Engineer: The target is a helix-turn-helix transcriptional regulator from Corynebacterium, possibly just one domain of it.

Target sequence: MHPIIIDEDTGRRLFNTQECAAHIGVSPRTWANYHANNRTPTPVATWGKSAPLWDAEEVKHWHNNRPGSPIKK

Starting nanobody: QVQLVESGGGLVQAEGSLRLSCLVSGDIFNTAVLGWYRQAPGKQREFVARILTYGTTHYADSVRGRFTISKDNSKKTLYLQMGSLQPEDTAVYYCRLFFNEYYWGQGTQVTVSS

This is the structural model for those sequences.
Amino acid sequence: MHPIIIDEDTGRRLFNTQECAAHIGVSPRTWANYHANNRTPTPVATWGKSAPLWDAEEVKHWHNNRPGSPIKK
Amino acid sequence: QVQLVESGGGLVQAEGSLRLSCLVSGDIFNTAVLGWYRQAPGKQREFVARILTYGTTHYADSVRGRFTISKDNSKKTLYLQMGSLQPEDTAVYYCRLFFNEYYWGQGTQVTVSS
């Protein structure tokens, strides 16, 4: 079973830190560091008080277009 | 310190148009996720549209094709162009900004007469 996060307001798939990290092939700690250094897309929501959530399609697009990405889709 | 001020609401006939504006004070406009919500009497506040920092837009199904969200970074202003208005669009429209936390405007009334 693979629970996923959907934004009820928009119907859009959201990624938490773990999902973002997995998508781009880094550790969650590395993704969190990218976020702290303003190197990620802006989160679109929070879970609870402090857990950021990203729009999944935006993360995918960002990843495909960032420096050091040799193959773009 | 961060303030959102909506304007442009009013009374309009069905099939008419209005443009709402939201002026944002503060320096987080360019980095924030911006959007519009609305609340009709007796109903829950509902999502209308949002624009992400790189310009991608999302719309509620009920307004897709009729409403257009946009922003002007130099004027720190978010817009909602509303066309083909129907009485069901009558609501208080709220500007919302998200950057680490949510900021809401005071709301502007839109009333669509039949």
């Amino acid at each position: 079973m693979h629970p996923i996060i959907i934004d009820e307001d928009t119907g859009r798939r959201l990624f938490n830190t773990q999902e973002c990290a997995a998508h781009i092939g880094v550790s969650p700690r590395t993704w969190a560091n990218y976020h702290a250094n303003n190197r990620t897309p802006t989160p679109v929501a929070t879970w609870g008080k402090s857990a950021p959530l990203w729009d999944a399609e935006e993360v995918k697009h960002w990843h495909n277009n960032r420096p050091g990405s040799p193959i773009k889709k | 310190q961060v303030q959102l001020v909506e304007s442009g609401g009013g009374l309009v006939q069905a099939e008419g148009s209005l443009r709402l504006s939201c002026l944002v004070s503060g320096d987080i406009f360019n980095t924030a996720v911006l959007g519009w919500y609305r609340q009709a009497p007796g109903k829950q506040r509902e999502f209308v549209a949002r624009i992400l920092t790189y310009g991608t837009t999302h719309y509620a199904d009920s307004v897709r094709g009729r409403f257009t969200i946009s922003k002007d970074n130099s004027k720190k202003t978010l817009y909602l162009q509303m066309g083909s208005l129907q009485p069901e669009d009558t609501a208080v429209y709220y500007c919302r900004l998200f950057f680490n936390e949510y900021y809401w405007g005071q709301g502007t009334q839109v009333t669509v007469s039949s």

Numbering runs sequentially along each chain, without an antibody scheme. Where is the site?

Analyst: It spans target T42 to T46, helical E58, and a charged patch of D7, D9, R12 and D55. All three binder CDR loops take part, while framework Y37 and F47 meet target D9. Every structure and binding outcome here is computed, with no experiment behind it.

Engineer: The starting design is our incumbent, the best so far. Is L52->N + Y54->H + F98->T likely to hurt the interaction? Binder L52 rests on target E58, Y54 grazes it, and F98 covers target P43 to T46.

Analyst: Yes, it likely hurts badly, and no reliable pose emerges. Lost hydrophobic packing is a plausible cause, though no single substitution can be blamed.

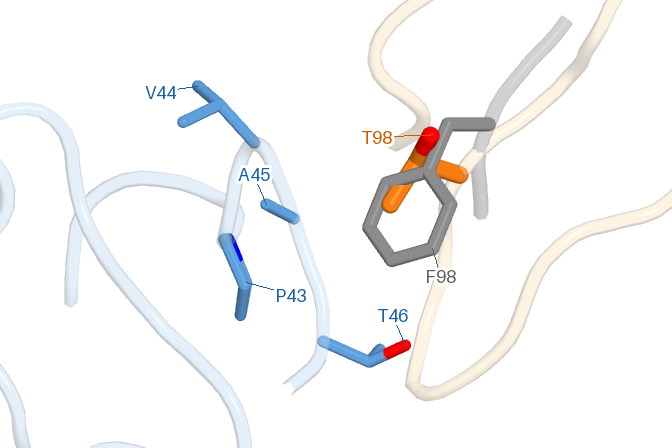
F98->T beside target P43 to T46, with the old side chain gray, the new one orange and target residues blue. These views use one predicted model apiece and draw its polar contacts as dashes; some don't hold up in repeat predictions, and the text doesn't count them.

Engineer: Report the expected outcome of T53->F + F98->I. Binder T53 lies against target T42, and F98 against target P43 to T46.

Analyst: Likely much impaired relative to the incumbent, with no dependable placement. Phenylalanine may crowd position 53, or isoleucine may poorly replace a flat ring.

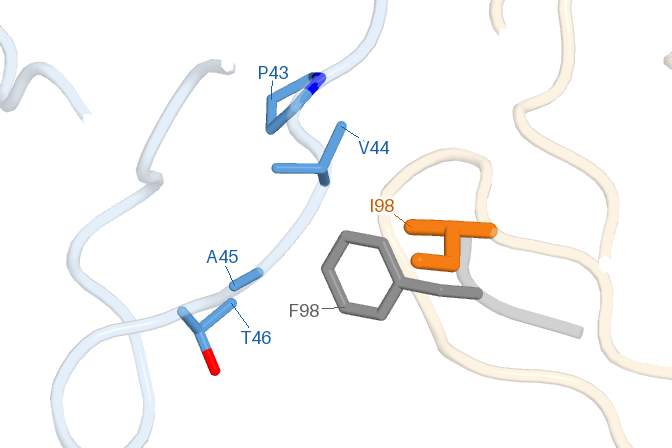
F98->I beside target P43 to T46.

Engineer: Suppose T31->I + R96->K were present. Would the binder be poorer? Its T31 backbone hydrogen-bonds to target T42, and its R96 brushes target V44.

Analyst: No, it is predicted to be about as good, so the incumbent stays. Binder I31 only grazes target T42, and K96 makes no lasting contact. Neither original side chain seems essential here.

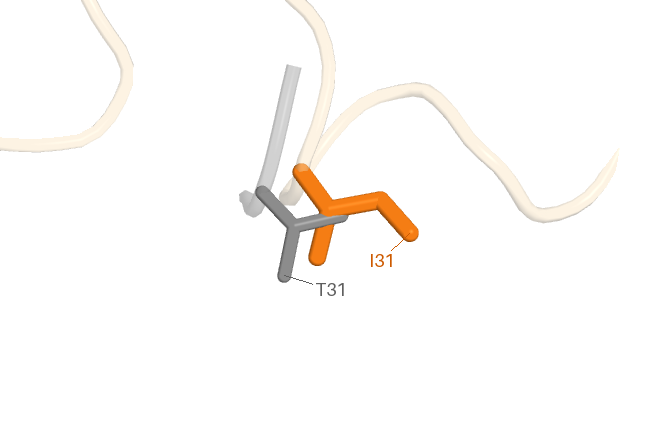
T31->I, with no target residue close enough to draw.

Engineer: What is the expected effect of V33->I + H58->I? Binder V33 touches target V44, while H58 packs against and hydrogen-bonds to target R12.

Analyst: It is expected to enhance binding greatly, and becomes the incumbent. Binder I33 spans target T42 and V44, and I58 meets target T10 and R12. Binder R50 trades its salt bridge with target D55 for one with D9, leaving target V44 and the like-charged R12. Binder L52 gains target D55, and T53 bonds to the target T42 backbone. Better packing and less repulsion may both contribute.

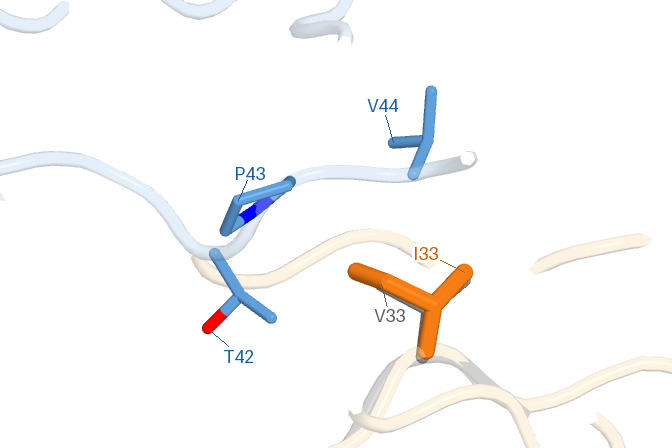
V33->I beside target T42, P43 and V44.

Engineer: What is the expected outcome of T31->Y + L52->N? Binder T31 has its backbone bond to target T42, and L52 lies across target D55 and E58.

Analyst: Probably diminished binding. Binder N52 hydrogen-bonds to target E58, but Y31 only skims target T42, and T53 loses its bond to that residue's backbone. Binder R50 abandons target D7 and D9 for D55, back near R12. Those losses may outweigh the new bonds.

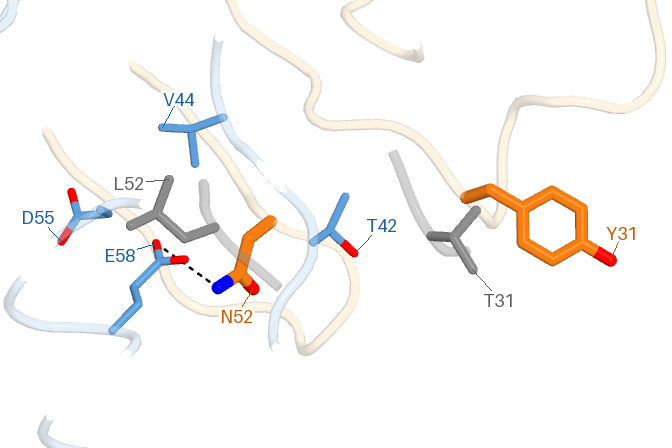
T31->Y + L52->N near target T42, D55 and E58.

Engineer: Is R50->L + Y54->D likely to hurt? Binder R50 forms salt bridges with target D7 and D9, and Y54 nestles against target P41, E58 and W62.

Analyst: Yes, it likely hurts severely, leaving no credible pose. Removing a positive charge and adding a negative one probably suits this acidic surface poorly.

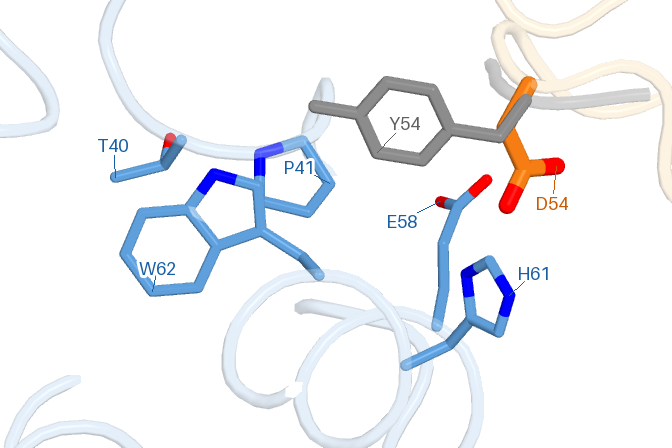
Y54->D overlaid on the earlier pose, near target P41, E58 and W62.

Engineer: Report the expected outcome of R50->K + R96->K. Binder R50 pairs with target D7 and D9, and R96 grazes the latter.

Analyst: Likely impaired. Binder K50 bridges only to target D7, and K96 has no stable partner. Since R96->K appears tolerated earlier, position 50 probably benefits from arginine's broad, forked tip as well as its charge.

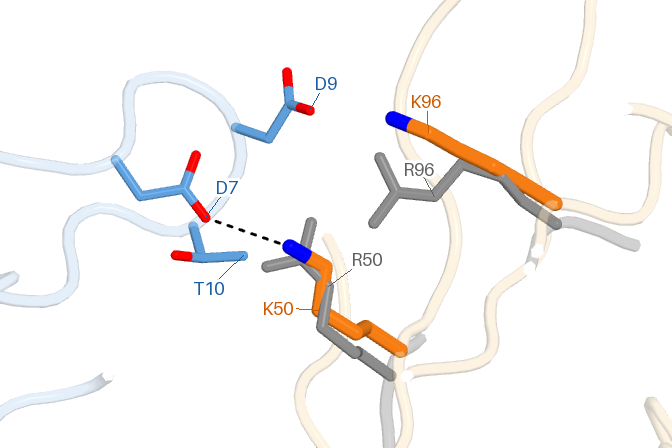
R50->K + R96->K near target D7, D9 and T10.

Engineer: Would I58->L + F98->Y + Y102->M make a poorer binder? Its I58 touches target T10 and R12, F98 covers target P43 to T46, and Y102 brushes target V44 and A45.

Analyst: Yes, a poorer one is predicted. Binder L58 keeps the same partners and Y98 adds hydrogen bonds to target A45 and T46, but M102 disengages and T53 loses its bond to the target T42 backbone. The new bonds may not repay the cost of stripping water from a hydroxyl.

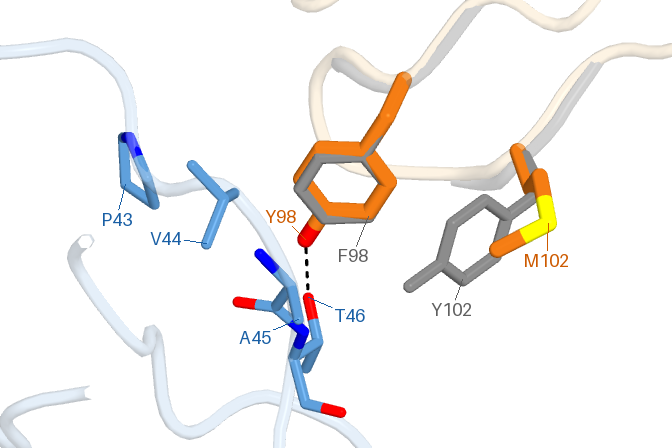
F98->Y + Y102->M beside target P43 to T46.

Engineer: What effect is expected from L52->K + I58->L? Binder L52 contacts target D55 and E58, and I58 contacts target T10 and R12.

Analyst: It is expected to diminish binding sharply, with no trustworthy pose. Lysine looks complementary to those acids, so shape may matter more than charge here, though I58->L could share the blame.

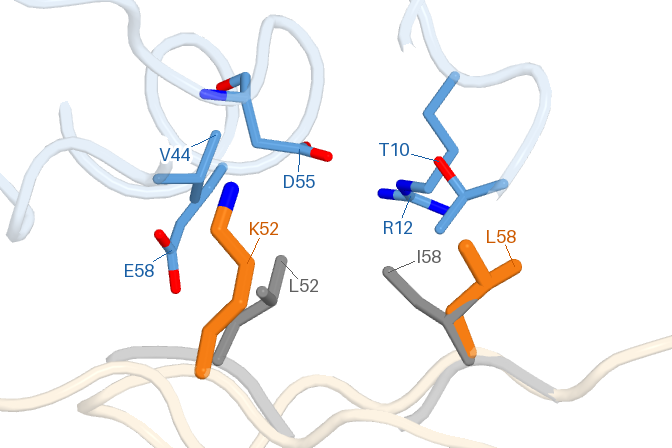
L52->K + I58->L overlaid on the earlier pose, near target T10, R12, D55 and E58.

Engineer: What outcome is expected from L52->T + I58->F + F98->R? The old residues meet target D55 and E58, T10 and R12, and P43 to T46, respectively.

Analyst: Probably greatly diminished binding, without a settled pose. Reshaping several hydrophobic contacts while putting a charge against the target strand may be too disruptive.

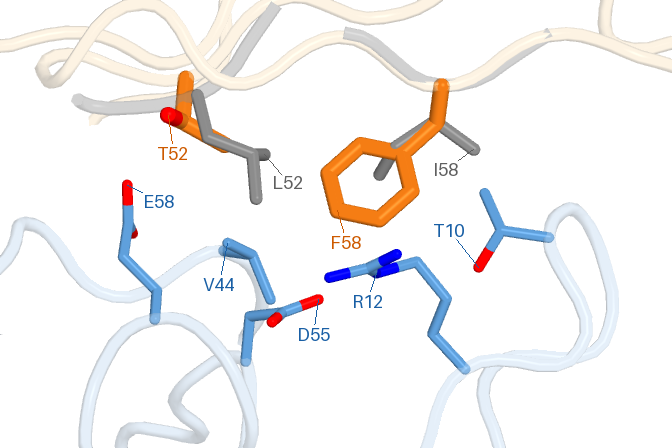
L52->T + I58->F overlaid on the earlier pose, near target T10, R12, D55 and E58.

Engineer: Is I33->V + T53->S + I58->Y likely to hurt? Binder I33 touches target T42 and V44, T53 hydrogen-bonds to target T42 and E58, and I58 meets target T10 and R12.

Analyst: Yes, it likely hurts. The new residues keep those partners, although binder Y37 stops packing against target D9. The contacts do not clearly explain the decline.

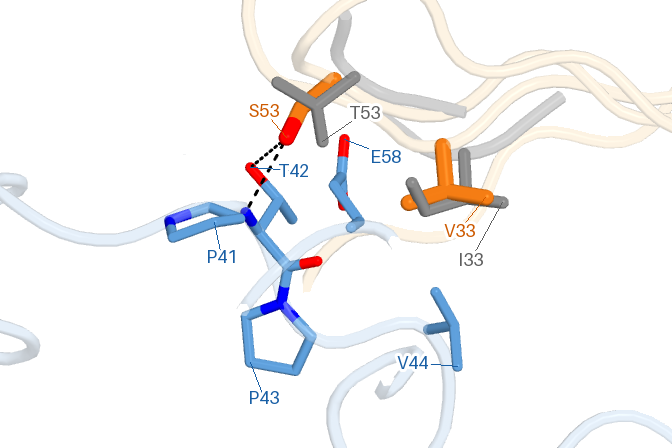
I33->V + T53->S near target T42, V44 and E58.

Engineer: Report the expected outcome of L52->V + T53->V + Y54->F. This CDR2 stretch surrounds target E58 and also meets target P41, T42, D55 and W62.

Analyst: Likely heavily impaired, with no convincing placement. These substitutions look conservative, but shortening leucine and removing hydroxyls, including the one bonding to target T42, may unseat the loop.

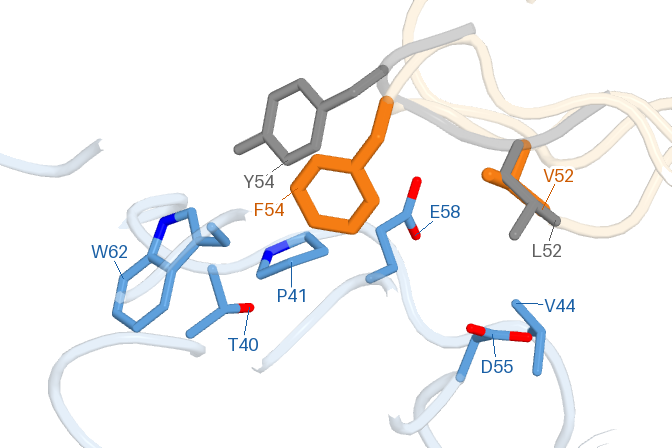
L52->V + Y54->F overlaid on the earlier pose, near target P41, D55, E58 and W62.

Engineer: Suppose I33->Q + R96->K were present. Would the binder be poorer? Its I33 sits on target T42 and V44, and its R96 skims target D9.

Analyst: Yes, it is modelled as poorer. Binder Q33 still touches target V44 and hydrogen-bonds to target T42 and E58, while K96 has no regular contact. However, binder R50 loses target D9, and T53 loses the target T42 backbone. Glutamine may be competing with an existing network.

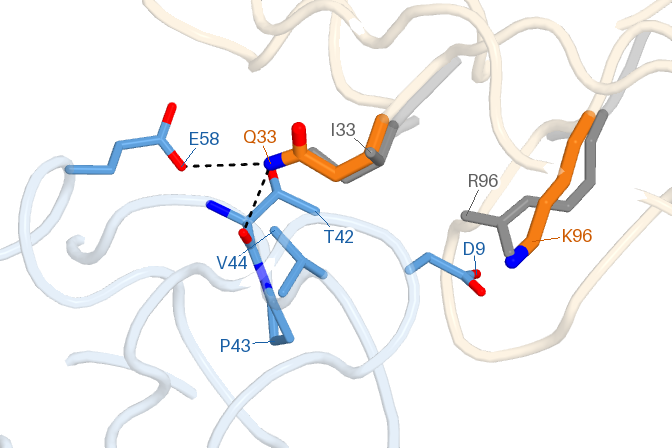
I33->Q + R96->K near target D9, T42, V44 and E58.

Engineer: What is the expected effect of I33->W + Y54->W? Binder I33 lies against target T42 and V44, and Y54 against target P41, E58 and W62.

Analyst: It is expected to diminish binding greatly, and the pose is unresolved. Tryptophan may be too bulky at either position.

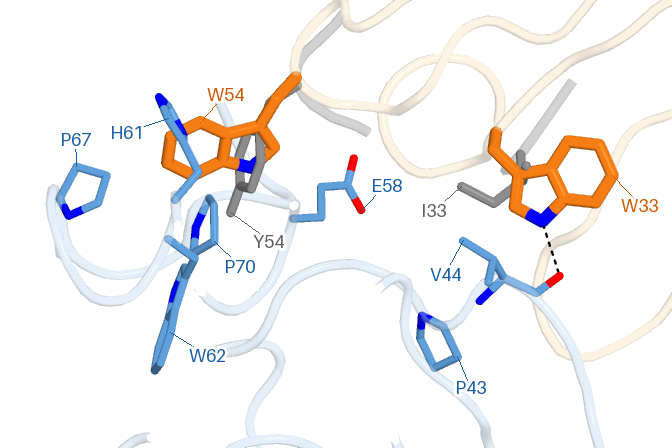
I33->W + Y54->W near target P43, V44, E58, H61 and W62.

Engineer: What is the expected outcome of L52->T + F98->Y? Binder L52 rests on target D55 and E58, and F98 on target P43 to T46.

Analyst: Probably much weaker binding, with no reliable pose. An earlier design with Y98 keeps a pose, which casts suspicion on the shorter, polar T52 or on the combination.

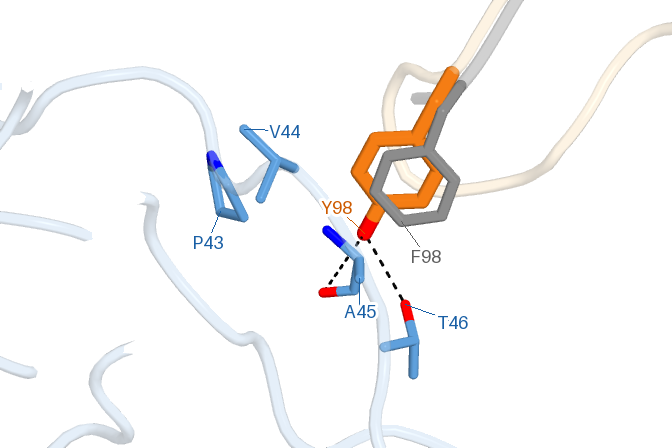
F98->Y beside target P43 to T46.

Engineer: Is T53->K + F98->V likely to hurt? Binder T53 hydrogen-bonds to target T42 and E58, and F98 covers target P43 to T46.

Analyst: Yes, it likely hurts a great deal, and no clear binding mode appears. Lysine may not fit where threonine does, and valine probably covers too little surface.

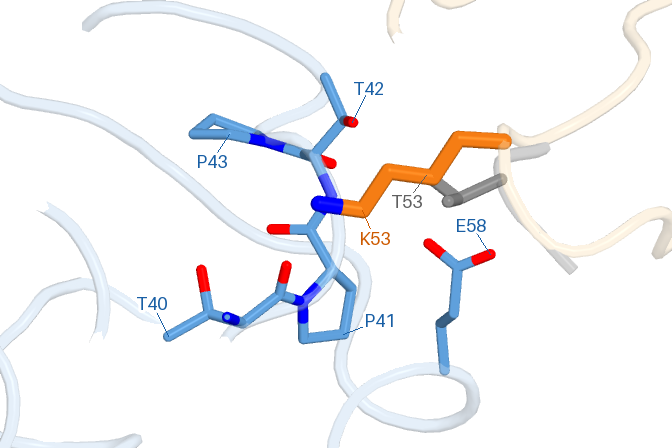
T53->K overlaid on the earlier pose, near target T40 to P43 and E58.

Engineer: Report the expected outcome of R96->Y + F98->Y. Binder R96 brushes target D9, and F98 lies along target P43 to T46.

Analyst: Likely strongly impaired. Binder Y98 packs against target P43 to A45 and hydrogen-bonds to target T46, but Y96 finds no consistent partner and R50 loses target D9. A disturbed charged patch may contribute, though the contacts hardly explain so large a drop.

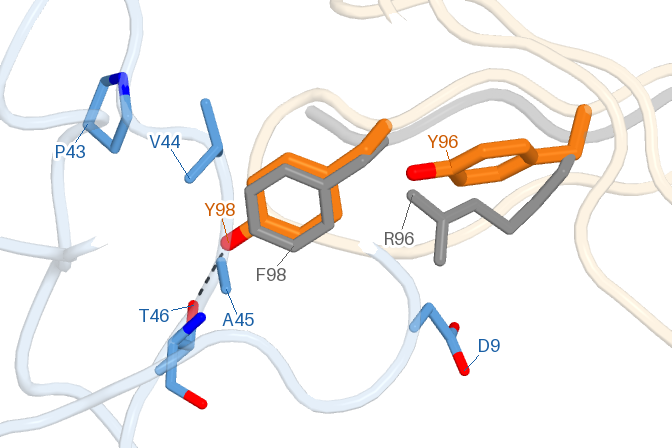
R96->Y + F98->Y near target D9 and P43 to T46.

Engineer: Would T31->R + T53->S + F99->Y make a poorer binder? All the old residues contact target T42, and the binder T53 backbone also bonds to target E58.

Analyst: No, a better one is predicted, and it becomes the incumbent. Binder R31 reaches target N38 and adds hydrogen bonds to target T42 and the T40 backbone. Binder S53 and Y99 stay on target T42, though the backbone bond to target E58 goes. Arginine's reach may explain the gain, but no design isolates it.

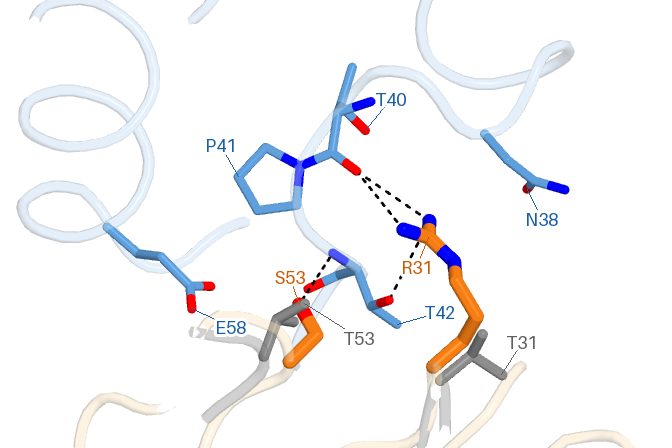
T31->R + T53->S near target N38, T40, T42 and E58.

Engineer: What effect is expected from Y54->I + T56->I? Binder Y54 packs against target P41, E58 and W62, and T56 grazes target R12 and E58.

Analyst: It is expected to enhance binding, and takes over as incumbent. Binder I54 keeps those partners and adds target H61, I56 settles on target E58, and S53 hydrogen-bonds to that glutamate. The loop probably fits the target helix more snugly.

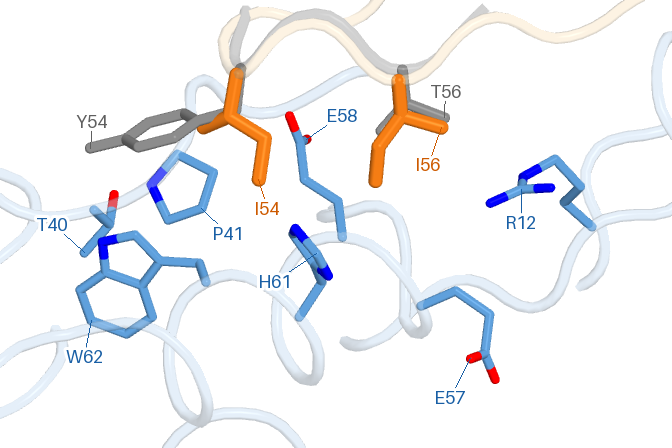
Y54->I + T56->I near target P41, E58, H61 and W62.

Engineer: Which design is best overall?

Analyst: This incumbent, predicted to bind far better than the start. It carries T31->R + V33->I + T53->S + Y54->I + T56->I + H58->I + F99->Y.

Final sequence: QVQLVESGGGLVQAEGSLRLSCLVSGDIFNRAILGWYRQAPGKQREFVARILSIGITIYADSVRGRFTISKDNSKKTLYLQMGSLQPEDTAVYYCRLFYNEYYWGQGTQVTVSS

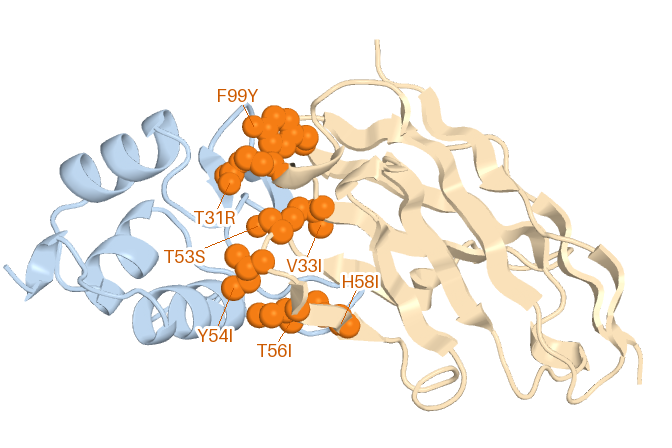
The final complex, with the target pale blue, the binder pale orange and side chains that differ from the start as orange spheres.

Engineer: What does this target want from a binder?

Analyst: The predictions favor close hydrophobic packing around well-placed polar groups, though substitutions come in combinations, so individual preferences are inferred. On the binder, that means isoleucine at 33 against target T42 and V44, isoleucine at 58 against target T10 and R12, and phenylalanine at 98 along the target strand. Binder L52, I54 and I56 enclose target E58, showing that even a charged residue offers a packing surface.

The favored polar groups are arginine at 50 for target D7 and D9, arginine at 31 for the target loop from N38 to T42, and a small hydroxyl side chain at 53 for target T42. Binder Y37 and F47 stay against target D9, with an aromatic at 99 on target T42.

The predictions disfavor designs that replace binder R50, L52 or F98, put tryptophan or glutamine at 33, enlarge 53, or place an acid at 54. They also caution against adding hydrogen bonds at the expense of existing packing and salt bridges.